Reading a nanobody interface, one mutation at a time

Target, the N-terminal domain of Orn/DAP/Arg decarboxylase 2 from a Rickettsiales bacterium: MNIYNYSTFEISNLEQINSLKKTFKNEKINVIHSFKSLIWQGPFYVKEINKKIDFTKINYIVETNNNLGLIISLIDMGIKKISISNSLDKNVEDKILSIAKKKDVEIYFTKKFKKKKLNFTYKGTQ
Starting binder, a nanobody: EVQLVESGGGVVQPGGSLRLSCVASRISLRLHTMAWYRQTPGNQRDWLATITNIGTTDYADSVKGRFTVSRDNAKNTVYLQMNSLRPEDTALYYCRDEDLDYWGQGTLVTVSS

The predicted pose of the binder on its target:
Amino acid sequence: MNIYNYSTFEISNLEQINSLKKTFKNEKINVIHSFKSLIWQGPFYVKEINKKIDFTKINYIVETNNNLGLIISLIDMGIKKISISNSLDKNVEDKILSIAKKKDVEIYFTKKFKKKKLNFTYKGTQ
Amino acid sequence: EVQLVESGGGVVQPGGSLRLSCVASRISLRLHTMAWYRQTPGNQRDWLATITNIGTTDYADSVKGRFTVSRDNAKNTVYLQMNSLRPEDTALYYCRDEDLDYWGQGTLVTVSS
């Protein structure tokens, strides 16, 4: 199955993922942890979410916006699917591919996902 | 200009084997998800197989166990090994870069009864 064909939602926290699981209980979906949220939350926040994902129902994809240091950190932390915004430079590609193969990390393009938006932030007064 | 060029098609007897190649020019495939499709007259292109940047593969049920997708990043090439060919495998076979939506021109496989 082409991962780009799953229903795809942008998220920033575990509550949003749990809400989506409740809505889409009978199908596998993609959730993309936005780069914008990640830079405020830090990669350890994403690592903690990753530990709680049911990968039989959720493809958890972390948007990296081609930030090389972040890509390396996320791979090292056990994130299994990341996305990039543009092709990487050839020299960087070889290094990233080598690390990704060692850790079984798949790499995708963020813009290929047809993201759907739920109104979590509009209704999410905490 | 980016091109994907398929080759290796031809005429083969039922039960036979063919190996298709897809060579990319002017783009590196190393981080890309690549796929094979086929098309028969009057139908849409059917997905057959996918291979990720790390070599993880997936197959359509109709070809599982008979077809194998692989890649050689040094040659910027993706392969489709087709075994135990059947007349219903007769089609135009396409390589696709799933990340960039580039298609090759196709290579014809004819399995004659």

Binder residues are numbered straight along the chain shown, not by an antibody scheme. The binder sits on a mixed surface of the target. A helix offers E93, D94, L97 and K101, a loop offers D104 and V105, and a strand runs through E106, I107 and F109. The start of the target chain (M1, N2, Y4) and K112 complete the footprint. In the starting binder, R30, L31 and H32 of CDR1 face the helix and F109, N53 and I54 of CDR2 cover the 104–107 stretch, and E98, D99 and D101 of CDR3 reach N2, Y4 and K112.

Nobody has measured binding here: the structures and the effects of each mutation all come from a structure prediction model. Each variant is built on the running best, which changes only when a variant is predicted to beat it.

How does D101Y change affinity for the target? D101 is in CDR3, where it lies against the target's K112 and forms a salt bridge with it. The mutation is predicted to lower affinity, and the running best stays as it is. The model finds no trustworthy placement for Y101. A likely reason is charge: tyrosine is neutral and cannot replace the salt bridge to K112.

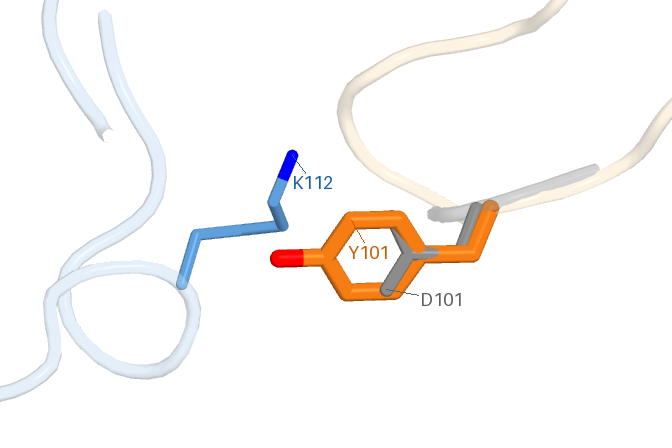
Close-up of D101Y beside the target's K112, with the old side chain in gray, the new one in orange and the target in blue. Throughout, dashed lines are the polar contacts of just the one model drawn; only those that persist from model to model count as bonds in the text.

Weaker or stronger: the binder with I54W and D99Y together? I54, in CDR2, rests against the target's K101, D104, V105 and E106. D99, in CDR3, hydrogen-bonds to Y4 and also touches F109. The prediction is weaker, so neither mutation is kept. Neither new side chain settles into a reliable position. Both are much bulkier than what they replace, which may be the trouble, but the pair cannot be split to say which one matters.

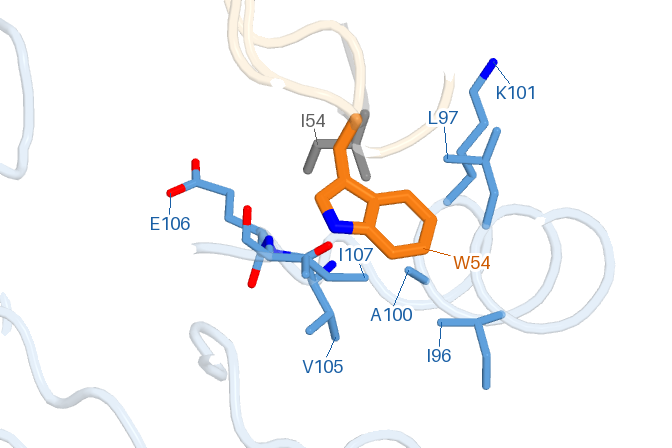
Close-up of I54W, laid onto the earlier design's pose, near the target's K101, V105, E106 and I107.

Categorise T33Y: affinity-enhancing, affinity-reducing, or affinity-neutral. T33 is in CDR1 and only just comes near the target's I107 and Y108. The mutation is predicted to be affinity-enhancing, by a large margin, and it becomes the running best. Y33 now lies against N2, I3, Y4 and Y108, and its side chain hydrogen-bonds to the backbone of I3. Elsewhere R30 gains a salt bridge with E93 and T50 touches N2, while H32 lets go of F109. The larger aromatic ring probably fills space that threonine left open.

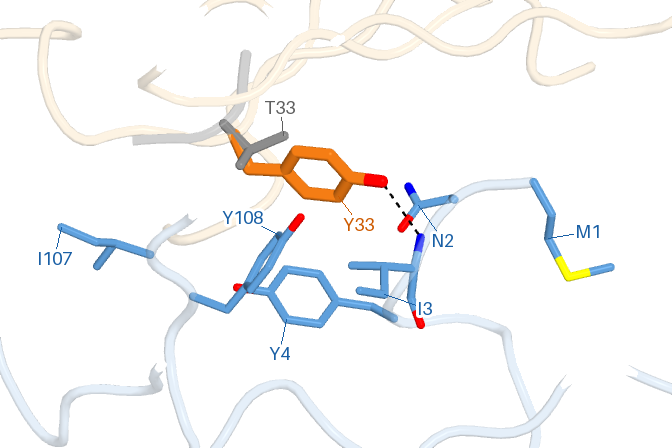
Close-up of T33Y among the target's N2, I3, Y4 and Y108.

Is the D101E variant predicted to strengthen or weaken binding to the target? D101 still holds its salt bridge with K112, and glutamate carries the same charge on a side chain one carbon longer. It is predicted to weaken binding, and D101 stays. E101 keeps both the salt bridge and the packing against K112, so the listed contacts do not explain the loss.

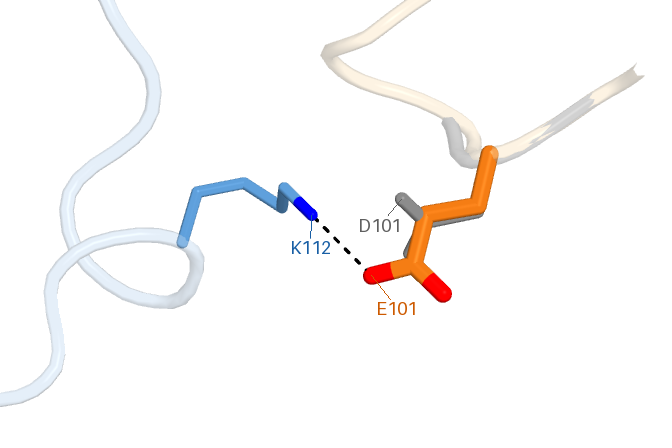
Close-up of D101E beside the target's K112.

If T52A were made, would binding to the target suffer? T52 is a CDR2 residue resting against the target's E106. Yes, binding would be expected to suffer badly, and T52 is kept. The model cannot place A52 with confidence. Alanine lacks threonine's hydroxyl, and losing that polar group beside a charged glutamate may be part of the cost.

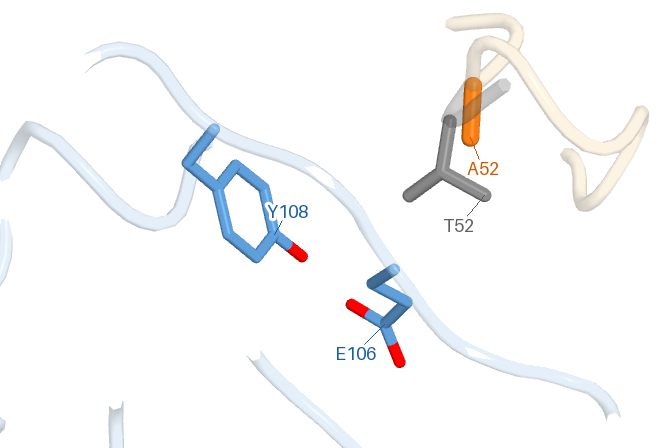
Close-up of T52A near the target's E106 and Y108.

How do Y33R and I54W together change affinity for the target? Y33 holds N2, I3, Y4 and Y108 as well as the backbone of I3; I54 lies against D104, V105 and E106. Together they are predicted to lower affinity by a large amount, and the running best is unchanged. Neither R33 nor W54 finds a dependable position. Arginine gives up the aromatic ring at 33, a plausible part of the loss, though the two mutations are not tested apart here.

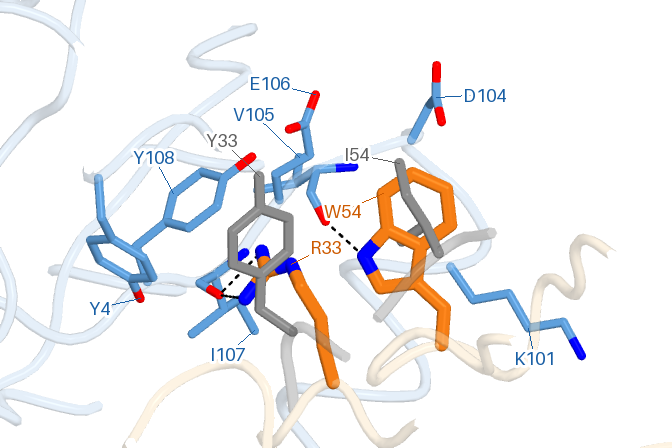
Close-up of Y33R and I54W near the target's Y4, D104, V105, E106 and Y108.

Weaker or stronger: the binder with T52S? T52 touches E106, and serine keeps the hydroxyl while dropping a methyl group. The prediction is stronger, and S52 joins the running best. S52 still rests against E106, and neighbouring I54 now reaches K101 as well. It seems that a small side chain with a hydroxyl suits this spot.

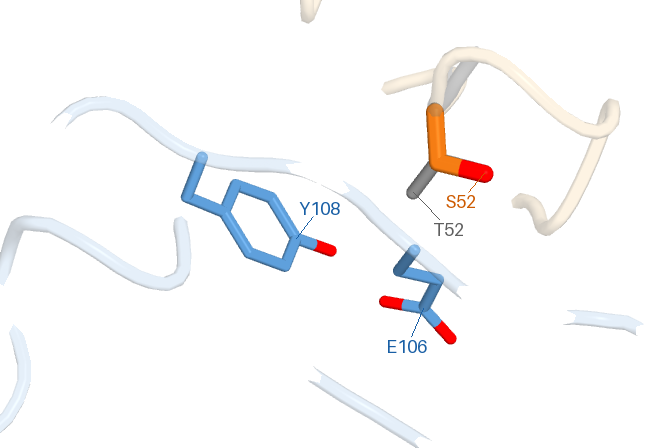
Close-up of T52S near the target's E106 and Y108.

Categorise S52A with D99G: affinity-enhancing, affinity-reducing, or affinity-neutral. S52 touches E106, while D99 hydrogen-bonds to Y4 and packs against F109. The pair is predicted to be affinity-reducing, and it is not carried forward. A52 still meets E106, but G99 has only slight contact with Y4, F109 and K112. I54 also loses K101, including a hydrogen bond made by its own backbone. Loss of the hydroxyl at 52 may contribute, but the pair does not isolate it.

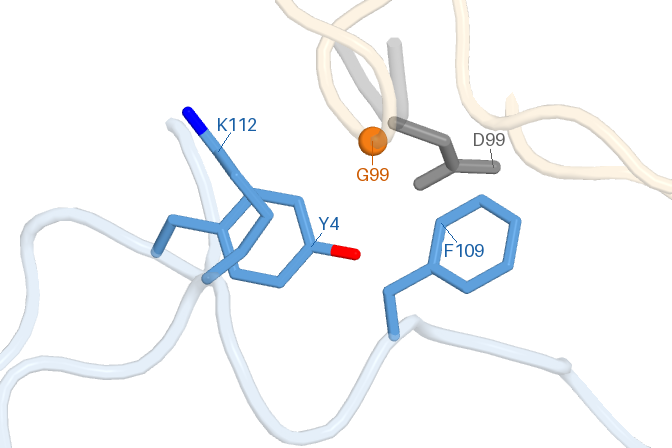
Close-up of D99G near the target's Y4, F109 and K112.

Is the variant with Y33S and N53Y predicted to strengthen or weaken binding to the target? Y33 covers N2, I3, Y4 and Y108 and bonds to the backbone of I3. N53, in CDR2, uses its side chain to hydrogen-bond to the backbone of V105 and I107, and packs on E106 and I107. The pair is predicted to weaken binding severely, so both original residues stay. No reliable placement emerges for either replacement. Serine is too small to cover what tyrosine covers, which probably hurts, but the share owed to N53Y is unknown.

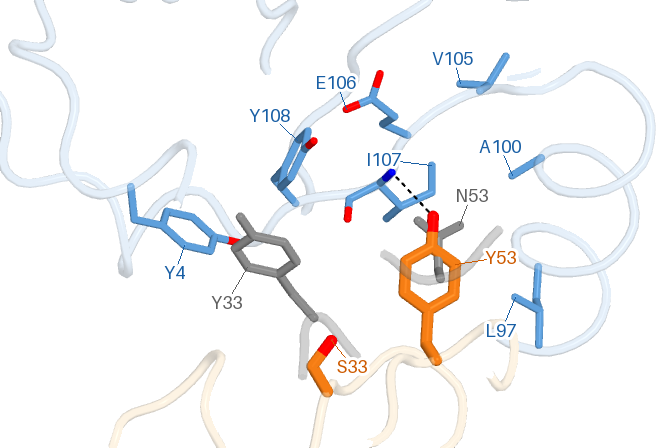
Close-up of Y33S and N53Y near the target's Y4, V105, E106, I107 and Y108.

If L31Y and D99G were made, would binding to the target suffer? L31, in CDR1, packs on E93 and L97 of the helix; D99 bonds to Y4 and touches F109. No, binding would be expected to improve, and both mutations enter the running best. Y31 spreads over I84, L88, E93, L97, I107 and F109, and its side chain hydrogen-bonds to the backbone of L88. W47 gains N2. G99 has only slight contact, and I54 again loses K101. The broader reach of an aromatic side chain at 31 is the likely source of the gain, although the two mutations arrive together.

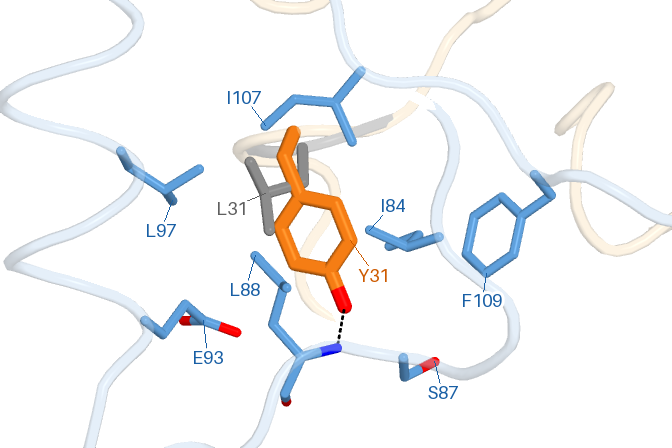
Close-up of L31Y among the target's I84, L88, E93, L97, I107 and F109.

How do D58E and D101E together change affinity for the target? D58, in CDR2, hydrogen-bonds to the backbone of M1 and packs on it; D101 pairs with K112. They are predicted to lower affinity by a large amount, and both aspartates remain. E58 keeps its hydrogen bond but not its packing on M1, E101 keeps its salt bridge, and I54 even regains K101. These small shifts do not account for so large a drop.

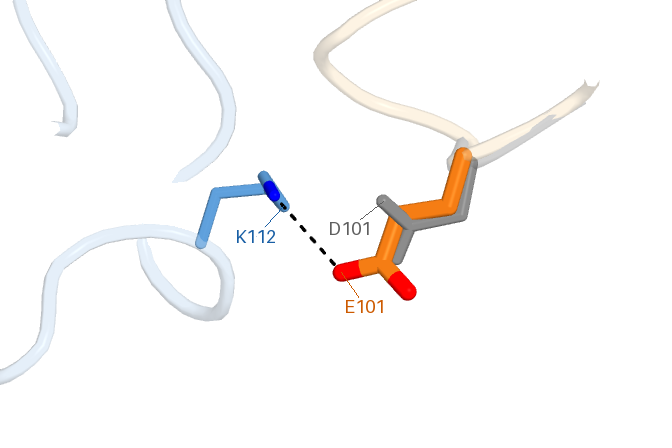
Close-up of D101E beside the target's K112.

Weaker or stronger: the binder with L29I and T50S? L29, in CDR1, makes no lasting contact with the target, while T50, in CDR2, packs on N2. The prediction is stronger, and both mutations are kept. I29 still touches nothing steadily and S50 has only a light brush with N2. H32 recovers F109 as Y31 leaves it. The contacts give no clear reason for the gain, nor do they show which mutation brings it.

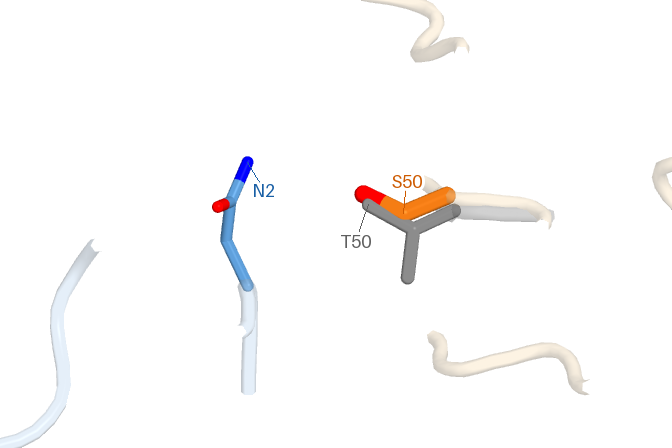
Close-up of T50S near the target's N2.

Categorise I54V: affinity-enhancing, affinity-reducing, or affinity-neutral. I54 rests on D104, V105 and E106. The mutation is predicted to be affinity-neutral, and the running best keeps I54. V54 touches K101 and D104 instead. Valine is also a small, greasy side chain, which probably explains why so little changes.

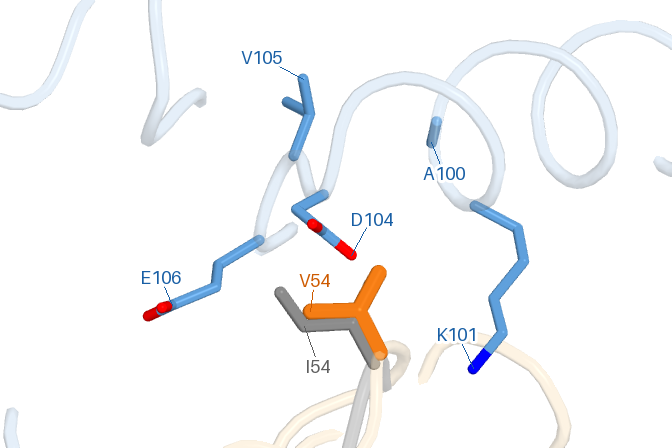
Close-up of I54V near the target's K101, D104, V105 and E106.

Is the variant with Y31W and I54L predicted to strengthen or weaken binding to the target? Y31 packs on I84, L88, E93, L97 and I107 and bonds to the backbone of L88; I54 covers D104, V105 and E106. The pair is predicted to weaken binding by a wide margin, so neither mutation is adopted. W31 adds contact with S87 and F109 and a hydrogen bond to E93, but loses the one to the backbone of L88. L54 keeps its neighbours, while H32 loses F109 and T56 loses its hydrogen bond to E106. Those lost bonds may outweigh the extra surface, though the blame cannot be divided.

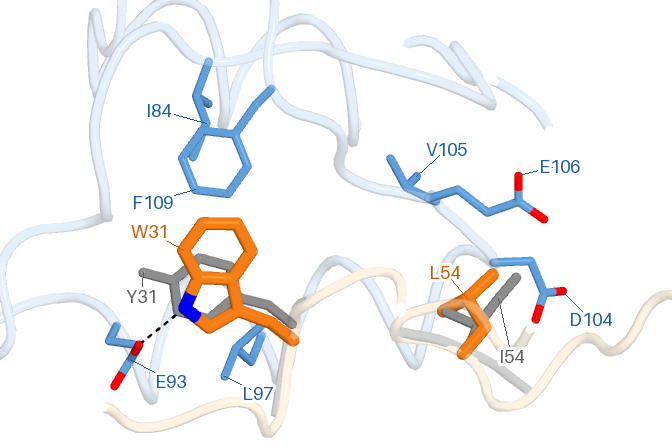
Close-up of Y31W and I54L near the target's I84, E93, L97, D104, V105, E106 and F109.

If S28Y and L100W were made, would binding to the target suffer? S28, in CDR1, has only faint contact with E93, and L100, in CDR3, packs on F109. Yes, binding would be expected to suffer, and the running best stands. Y28 finds no steady partner. W100 keeps F109 and adds S87, and I54 regains K101, but Y31 loses I84 and H32 loses F109. The larger side chains may disturb their neighbours.

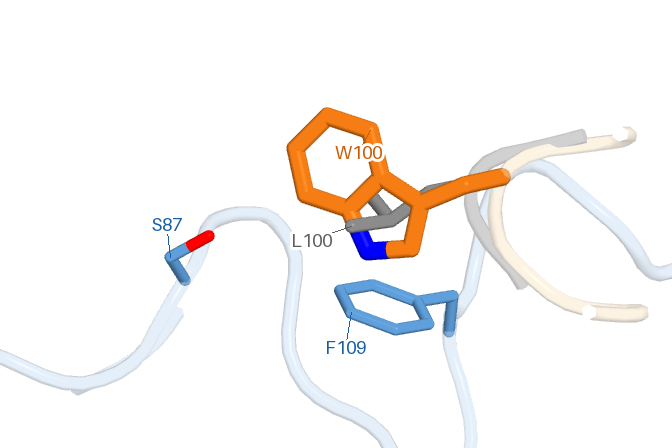
Close-up of L100W near the target's S87 and F109.

How do H32G and S50D together change affinity for the target? H32, in CDR1, packs on F109, and S50 sits lightly beside N2. They are predicted to lower affinity by a large amount, and neither is kept. G32 touches nothing steadily, and D50 has only slight contact with M1 and N2. Y31 shifts towards S87 and F109, leaving I84 and L88, and R30 loses its salt bridge with E93. Glycine has no side chain to cover F109, a probable part of the loss, but S50D may matter too.

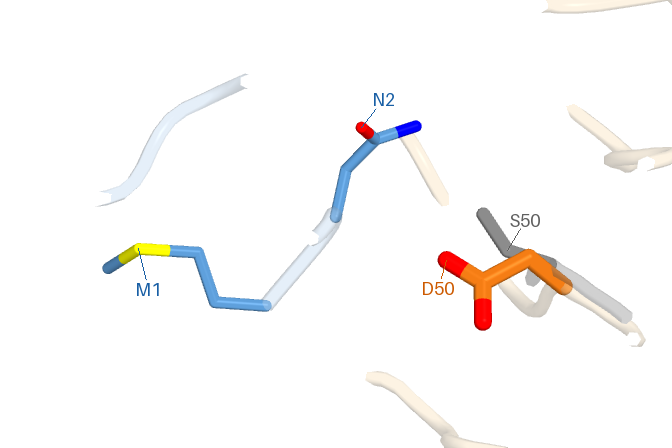
Close-up of S50D near the target's M1 and N2.

Weaker or stronger: the binder with Y31M and T56G? Y31 covers I84, L88, E93, L97 and I107 and bonds to the backbone of L88, and T56, in CDR2, hydrogen-bonds to E106. The prediction is weaker, and the running best is retained. M31 still packs on L88, E93 and L97, adds I96, and keeps I107, but loses I84 and the hydrogen bond. G56 has no steady contact. Both mutations remove a polar group that was bonding to the target, which may explain the loss.

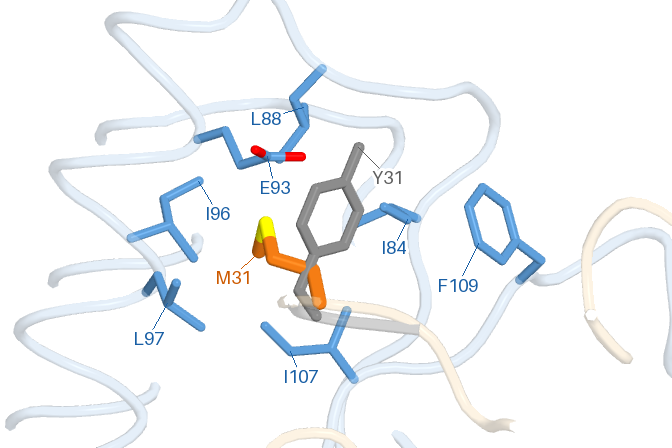
Close-up of Y31M among the target's I84, L88, E93, I96, L97 and I107.

The overall best design therefore carries L29I, L31Y, T33Y, T50S, T52S and D99G, and is predicted to bind far better than the starting binder.
Final binder: EVQLVESGGGVVQPGGSLRLSCVASRISIRYHYMAWYRQTPGNQRDWLASISNIGTTDYADSVKGRFTVSRDNAKNTVYLQMNSLRPEDTALYYCRDEGLDYWGQGTLVTVSS

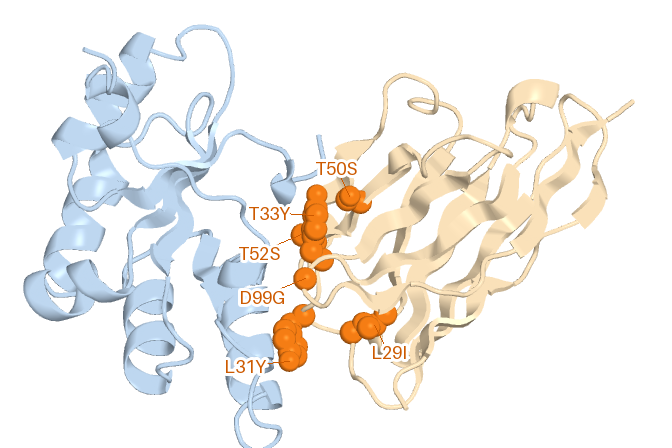
The whole final complex, with the target in pale blue, the binder in pale orange and the side chains that differ from the start as orange spheres.

What does this target want from a binder? The predictions favor tyrosine at 33 most clearly: alone it brings a large gain, covering N2 to Y4 and Y108, and both variants that remove it fare far worse, though each carries a second mutation. Tyrosine also looks best at 31, against L88, L97 and I107, with the caution that every test there is paired. At 52, next to E106, a small side chain with a hydroxyl is favored, serine over threonine and either over alanine. At 54, a compact aliphatic side chain is the safe choice: valine matches isoleucine, while tryptophan appears only in losing pairs.

Facing K112, keep aspartate at 101. Losing the charge is predicted to hurt, and so is lengthening the side chain, for reasons the contacts do not show. N53, D58, T56, H32 and L100 all touch the target and are best left alone, though they were changed only in pairs. Glycine at 99 is acceptable alongside Y31, but its own effect is unknown, as are those of I29 and S50. Above all, avoid judging a mutation by contact alone: W31 and W100 each touch more of the target, yet the variants carrying them are predicted to bind worse.